# Side-chain swaps in a nanobody against YgiN

The target is the quinol monooxygenase YgiN from Burkholderiales.

Target sequence: MGKTTMVRYKTHPGHAARNAELIAQVFAALARDRPAGIRYLVLRAEDGLSFTHVATLEDGLPVHPLTSLPEFQAFVADIRTRCEVPPEQTGAEVLGRYPA

Starting nanobody, numbered sequentially rather than by an antibody scheme: QVQLVESGGGLVQAGGSLRLSCAASGSISGLLSQGWYRQAPGKQRELVATIDFFGVKNYADSVKGRFTISRDNAKNTVYLQMNSLKPEDTAVYYCRHVLYVSGKLRTYWGQGTQVTVSS

Computed backbone of the complex, before any changes:
């Protein structure tokens, strides 16, 4: 059984490209290491500045597949300085996923 | 440097409630995990609750259903709501933050706040 979270924030206009580049590095590392127990989607809105992360983590994982990842740590390191609206986390219930 | 200051401890009767606060001064960019630990006299410091970057919460079995971790990102503050307190919950409670700063993981601890639960 997993928990799903949405994380939303808005970057300053000059920081969106760097934010997207850091996210790309995280996904490259995920593709390389293929950690189990996570589903992860990151969206940039049409305004070019607003980002939404949707993460589902299985319960009881011995190692957090994202926060233990050096590329994710680098993404987080200066995120507050990149953001005009800082990250806010909200729990969510998955009502459906297609394809599964 | 990040400094963490706990508050909200005190003396309470069994069955009562307390809310602990942990305010961070300084930059907390790079924050990966926040949590509460406790140490009773003569015992090792033990995990009570954590909340990660995504807001995923974990609790020690001994406190599940009674304690709730939460945070207010605008105030750089993490909270521990403690309900249905038992004498066994008597301890110094410490908050802990893990940050990625200057290319490495860094762990910061507060000075602790005493919680005493009388029977």

Every structure and binding verdict here comes from computation, not from experiment.

## CDR2 and the target's strands

Round 1. Binder F54 nestles among target T5, V7, Y40, A55, H64, L66 and F72, and its backbone hydrogen-bonds to T5. After F54H, does predicted binding go down?

Result: Yes, it drops far below that of the starting design, which remains the incumbent, or best design so far. No reliable bound arrangement emerges. Histidine is smaller and more polar than phenylalanine, and probably suits this largely hydrophobic pocket poorly.

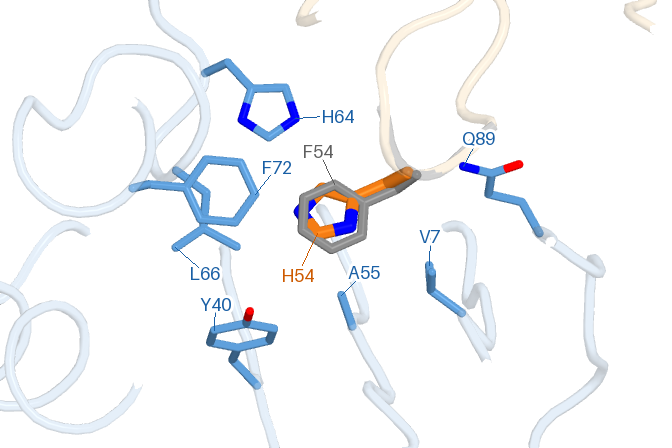
F54H is laid onto the earlier design's pose, with the old side chain in gray, the new one in orange, and target residues including V7, Y40, L66 and F72 in blue. Each close-up shows one of several predicted models, with close polar atoms joined by dashes; the discussion ignores those that don't recur across predictions.

Round 2. Binder D52 rests against target H64 and hydrogen-bonds to it. Would D52E be expected to bind better or worse than the incumbent?

Result: Far worse, and the nanobody cannot be placed with confidence. The charge is unchanged, so glutamate's extra methylene may be hard to fit beside this target loop.

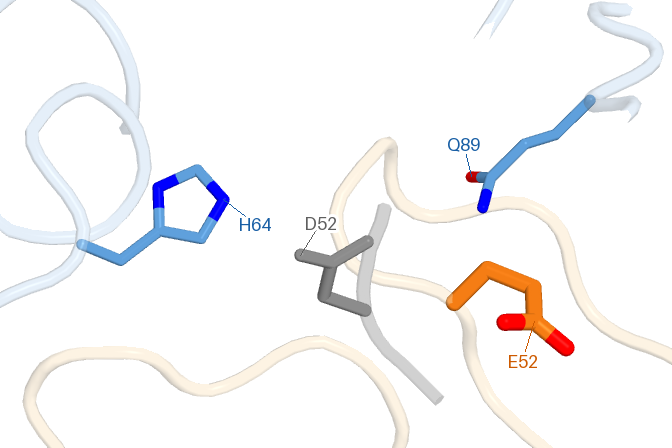
D52E is shown with target H64 and Q89.

Round 3. F54Y adds a hydroxyl to the binder ring that lies between target strand residues such as V7 and Y40 and helix residues L66 and F72. Does it favor or disfavor modelled binding?

Result: It strongly disfavors it, leaving no convincing complex. The hydroxyl probably crowds the pocket or is buried without a good hydrogen-bond partner.

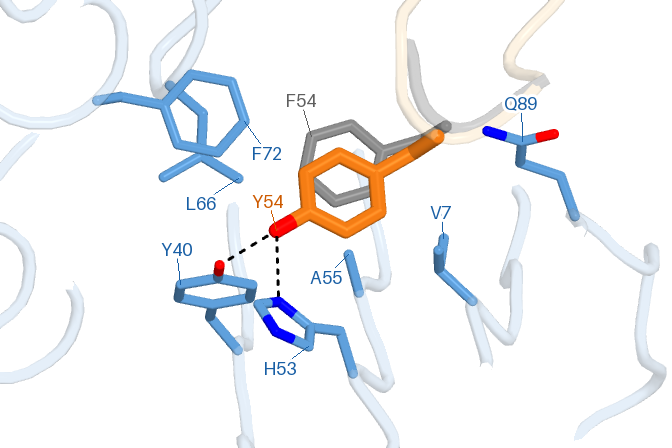
F54Y is shown among target V7, Y40, H53, L66 and F72.

Round 4. Binder G55 only grazes target Q89. Is G55R a predicted gain, loss or wash?

Result: A large loss, with no dependable pose to inspect. Arginine may not fit, or CDR2 may need a backbone shape that glycine adopts more easily.

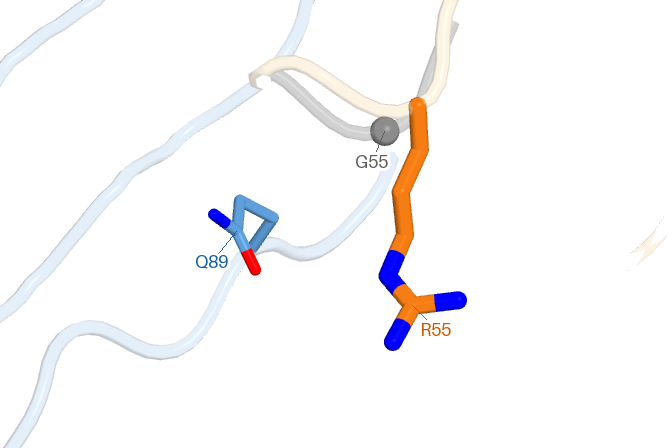
G55R is shown beside target Q89.

## CDR3 and the helix around target Q73

Round 5. Binder L105 leans on target Q73. Is L105T predicted to make the nanobody stick better?

Result: No, computed binding stays roughly where it was, and the incumbent keeps leucine. The shorter threonine only brushes target Q73, which suggests that this contact contributes little.

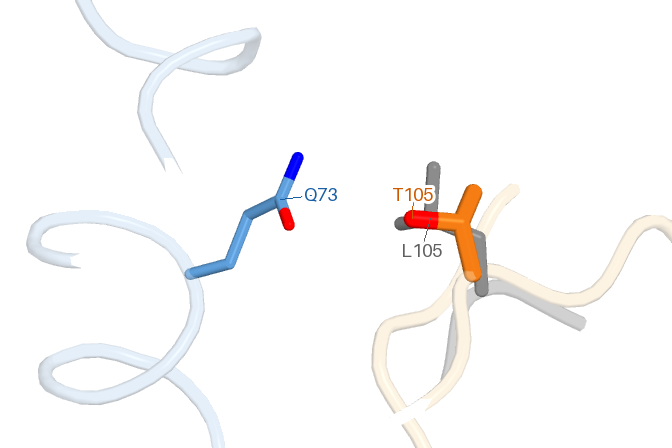
L105T is shown beside target Q73.

Round 6. Binder Y100 lies across target Q73, A74 and A77. Does Y100L lower predicted binding?

Result: Yes, sharply, and the binding mode becomes uncertain. Leucine is hydrophobic, but its shape may be a poor match for this helix surface.

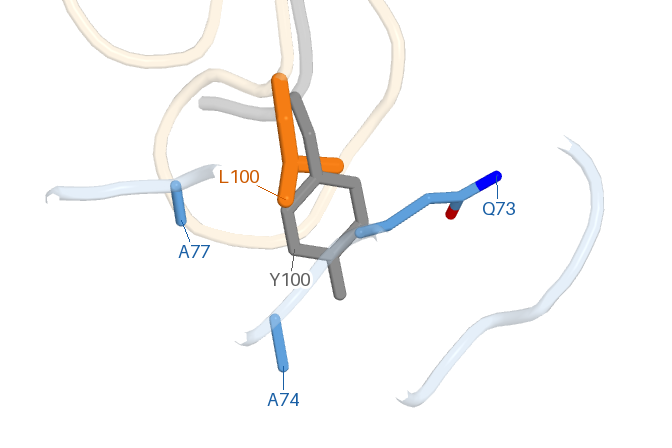
Y100L is shown with target Q73, A74 and A77.

## The pocket around target V7 and F72

Round 7. Binder F53 touches target V7, F72 and V76, and its backbone hydrogen-bonds to Q89. Next to it, binder F54 occupies the pocket lined by target Y40 and L66. Would F53M+F54I be expected to bind better or worse than the incumbent?

Result: Much worse, with no trustworthy placement. Losing both rings plausibly disrupts the hydrophobic core of the interface, though neither swap can be blamed alone.

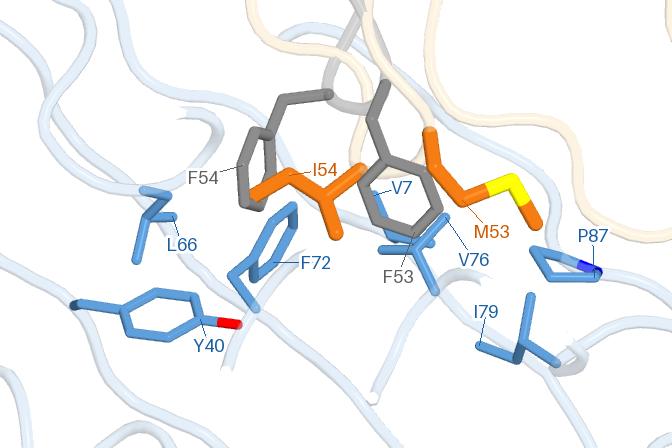
F53M+F54I is shown among target V7, Y40, L66, F72 and V76.

Round 8. F54M puts a flexible chain in place of the binder ring that contacts target T5, V7, Y40, A55, H64, L66 and F72. Does this favor or disfavor predicted binding?

Result: Neither, it seems, so the incumbent keeps F54. Methionine preserves the backbone bond to target T5 and still touches V7, Y40, L66 and F72. Binder F53 trades target V7 for I79, and binder K57 gains a backbone hydrogen bond to target K3. The bonds from binder G30 to target V76 and from binder N76 to target R80 disappear. The pocket apparently accepts a sizeable, adaptable nonpolar side chain even without a ring.

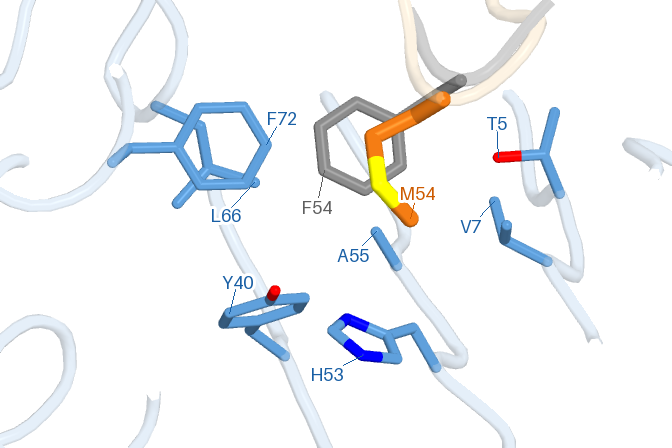
F54M is shown among target T5, V7, Y40, L66 and F72.

Round 9. F54G removes the binder side chain that reaches target V7, Y40, L66, F72 and their neighbors. In the prediction, is that a gain, a loss or a wash?

Result: A heavy loss, and no clear complex forms in the model. Glycine would leave the pocket empty and may also loosen the loop.

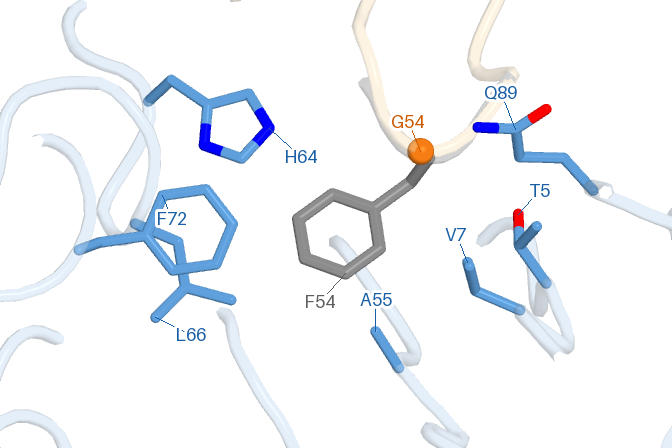
F54G is laid onto the earlier design's pose near target T5, V7, H64, L66 and F72.

## The helical face from target T67 to A77

Round 10. Y100V puts a small branched side chain where the binder's tyrosine meets target Q73, A74 and A77. Is the nanobody expected to stick better?

Result: Yes, predicted binding improves, and Y100V joins the incumbent. Valine keeps contact with target Q73 and A77 but gives up A74. Its compact shape, branching close to the backbone, may fit the helix better than tyrosine or leucine does, though the contacts alone do not explain the gain.

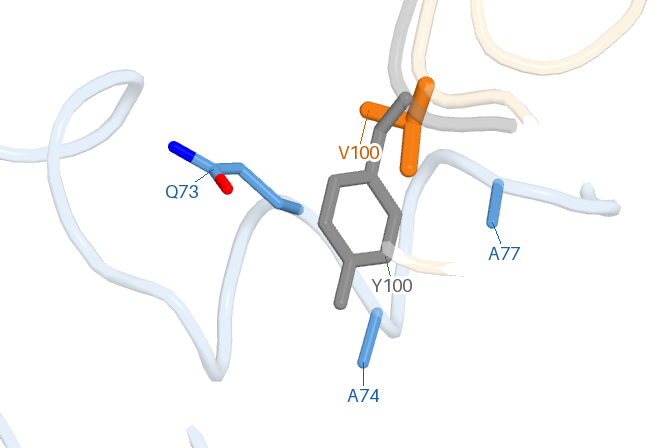
Y100V is shown with target Q73, A74 and A77.

Round 11. In the incumbent, binder G30 shares a backbone-to-backbone hydrogen bond with target A77, while binder L105 rests on target Q73. After G30V+L105I, does modelled binding go down?

Result: Yes, a long way, and the pose is unresolved. A side chain at binder position 30 could obstruct the close approach of the two backbones, but L105I may share the blame.

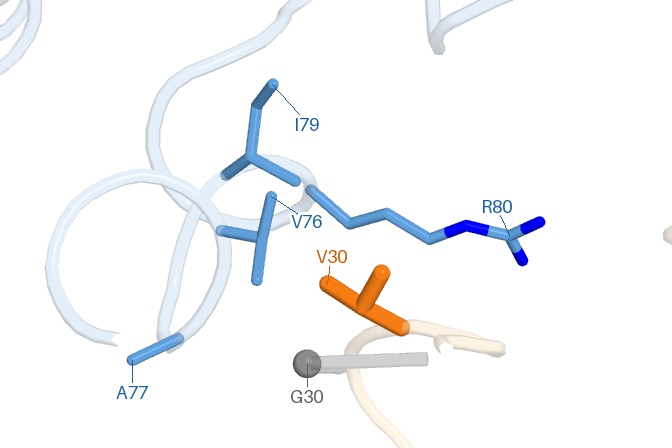
G30V is shown near target V76, A77, I79 and R80.

Round 12. Binder L32 sits against target T67, F72, Q73 and V76. Would L32R be predicted to bind better or worse than the incumbent?

Result: Far worse, without a credible bound structure. Burying a long, charged side chain against nonpolar target F72 and V76 is probably costly.

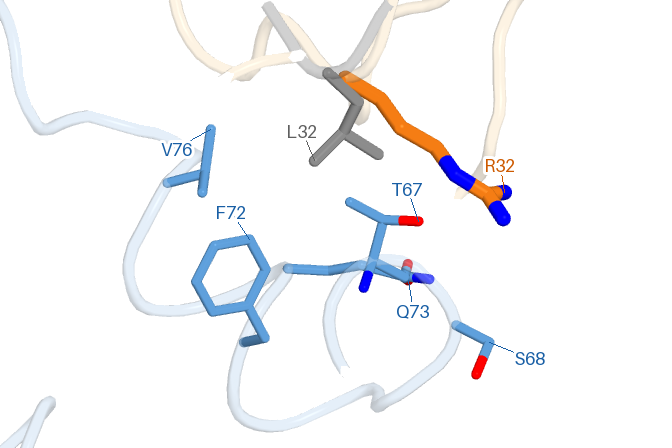
L32R is laid onto the earlier design's pose beside target T67, F72, Q73 and V76.

Round 13. Binder V56 lightly touches target strand residues K3 and T5, and binder V100 contacts target Q73 and A77. Does V56P+V100I favor or disfavor computed binding?

Result: It disfavors it greatly. Binder P56 settles against target K3, and I100 keeps valine's partners. Binder F53 gains target I79 and P87, while binder F54 exchanges target H64 for H53. These contacts do not readily explain so large a drop. Proline may distort CDR2, or isoleucine may be too bulky at position 100, and the pair cannot be separated.

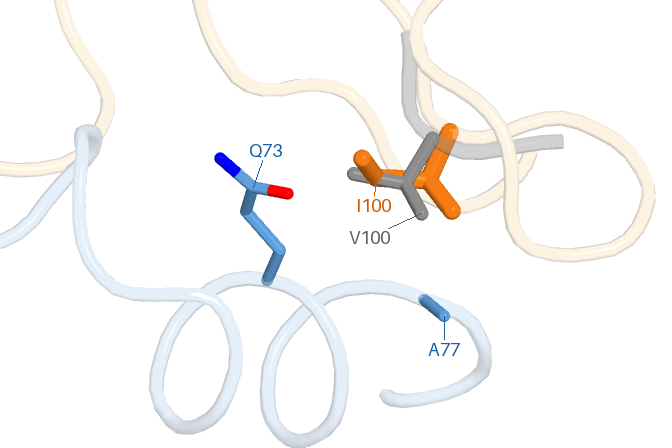
V100I is shown with target Q73 and A77.

## The target loop from L61 to H64

Round 14. Binder S33 in CDR1 and N58 in CDR2 have no lasting contact with the target. Is S33R+N58R a predicted gain, loss or wash?

Result: A gain, and both swaps enter the incumbent. Binder R58 hydrogen-bonds to the backbone of target L61 and P62 and lies along P62 and V63, whereas binder R33 only skims target V63 and T67. Binder F54 picks up contact with target T5, and binder V56 with target L57, while the bond from binder D52 to target H64 is lost.

Arginine has the reach and the hydrogen-bond donors to engage a loop's exposed carbonyls. That makes R58 a plausible contributor, but neither swap is tested alone.

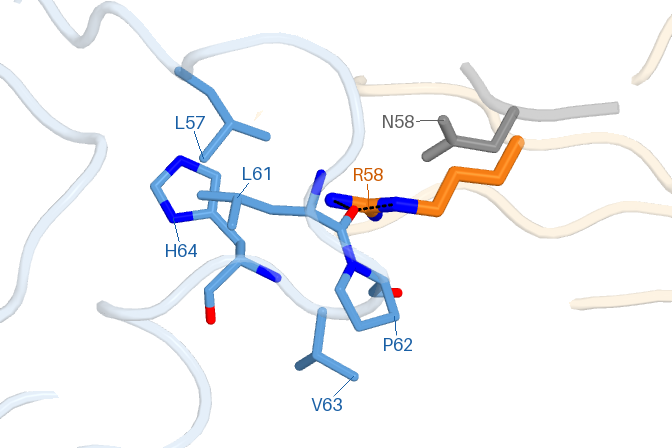
N58R is shown with target L57, L61, P62, V63 and H64.

## CDR1 and the helix around target R80

Round 15. Binder S29 hydrogen-bonds to the backbone of target A77. Is S29D expected to make the nanobody stick better?

Result: Yes, it improves predicted binding and is carried forward. Binder D29 lies against target D78 and R80, and hydrogen-bonds to the backbone of I79, R80 and T81 as well as to the T81 side chain. The carboxylate probably caps exposed backbone NH groups in this helical turn, a common role for aspartate.

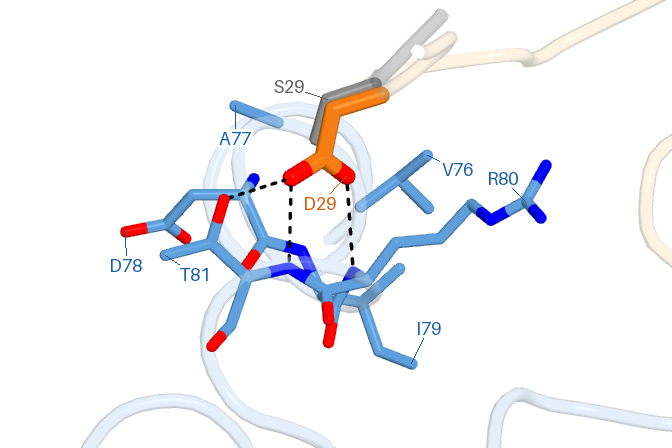
S29D is shown beside the target stretch from V76 to T81.

Round 16. Binder I28 makes glancing contact with target R80, and binder F54 still fills the pocket around target V7, Y40, L66 and F72. Does I28F+F54Y send predicted binding down?

Result: Yes, steeply, and no well-defined complex results. F54Y alone causes a large predicted loss in round 3, so it may be enough to explain this one. The effect of I28F remains unknown.

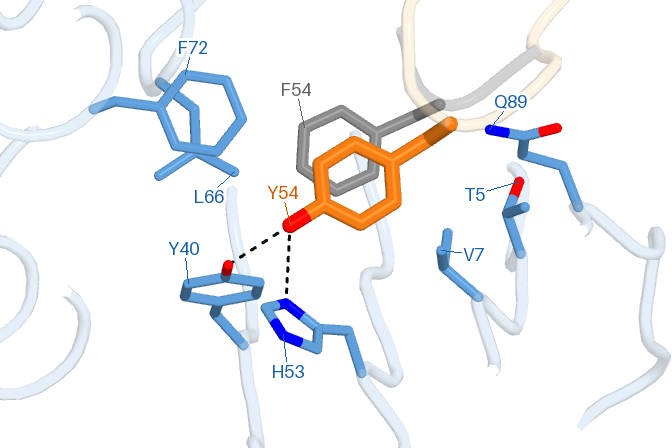
F54Y is shown among target T5, V7, Y40, L66 and F72.

Round 17. Binder I28 just reaches target R80, and binder R33 has only faint contact with target V63 and T67. Would I28L+R33G be expected to bind better or worse than the incumbent?

Result: Worse, so neither swap is kept. Binder L28 sits more fully against target R80, while G33 has no stable contact. Binder D29 gains contact with target A77, and binder D52 regains its bond to target H64. However, binder F54 loses its packing against target T5, binder V56 parts from target L57, and binder R58 loses its bond to target L61.

This reverses several changes from round 14, hinting that R33 helps position CDR2, although an effect of I28L cannot be excluded.

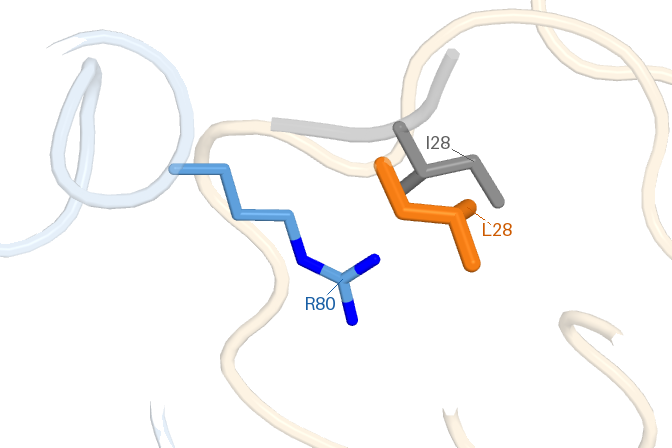
I28L is shown beside target R80.

## The whole interface

The best design carries S29D+S33R+N58R+Y100V. It is predicted to bind far better than the starting nanobody, and its interface is modelled with confidence.

Final sequence: QVQLVESGGGLVQAGGSLRLSCAASGSIDGLLRQGWYRQAPGKQRELVATIDFFGVKRYADSVKGRFTISRDNAKNTVYLQMNSLKPEDTAVYYCRHVLVVSGKLRTYWGQGTQVTVSS

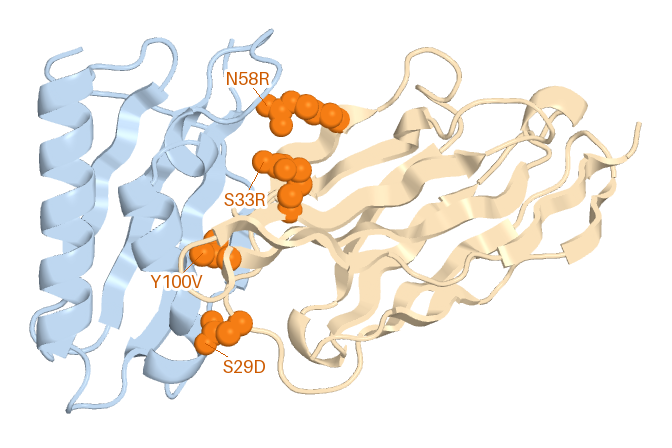
The final complex is shown with the target in pale blue, the binder in pale orange, and the side chains that differ from the start as orange spheres.

Against this target, the predictions favor a hydrophobic center. Binder L32 and F53 cover target F72 and V76, while binder position 54 fills the pocket between strands and helices. Phenylalanine suits that pocket, and methionine does about as well in the starting design.

Around the center, they favor hydrogen bonds to the target's backbone: aspartate at binder position 29 for target I79 to T81, glycine at 30 for target V76 and A77, and arginine at 58, introduced together with arginine at 33, for target L61 and P62. The binder's framework adds bonds from R71 and N73 to target Q89 and from N76 to target R80. In CDR3, compact valine is preferred at 100, while 105 accepts leucine or threonine.

The predictions argue against histidine, tyrosine or glycine at binder position 54, arginine at 32 or 55, glutamate at 52 and leucine at 100. F53M+F54I, G30V+L105I, V56P+V100I and I28L+R33G are disfavored as pairs. Overall, they favor keeping the center filled and nonpolar while polar side chains reach for exposed target backbone at the rim.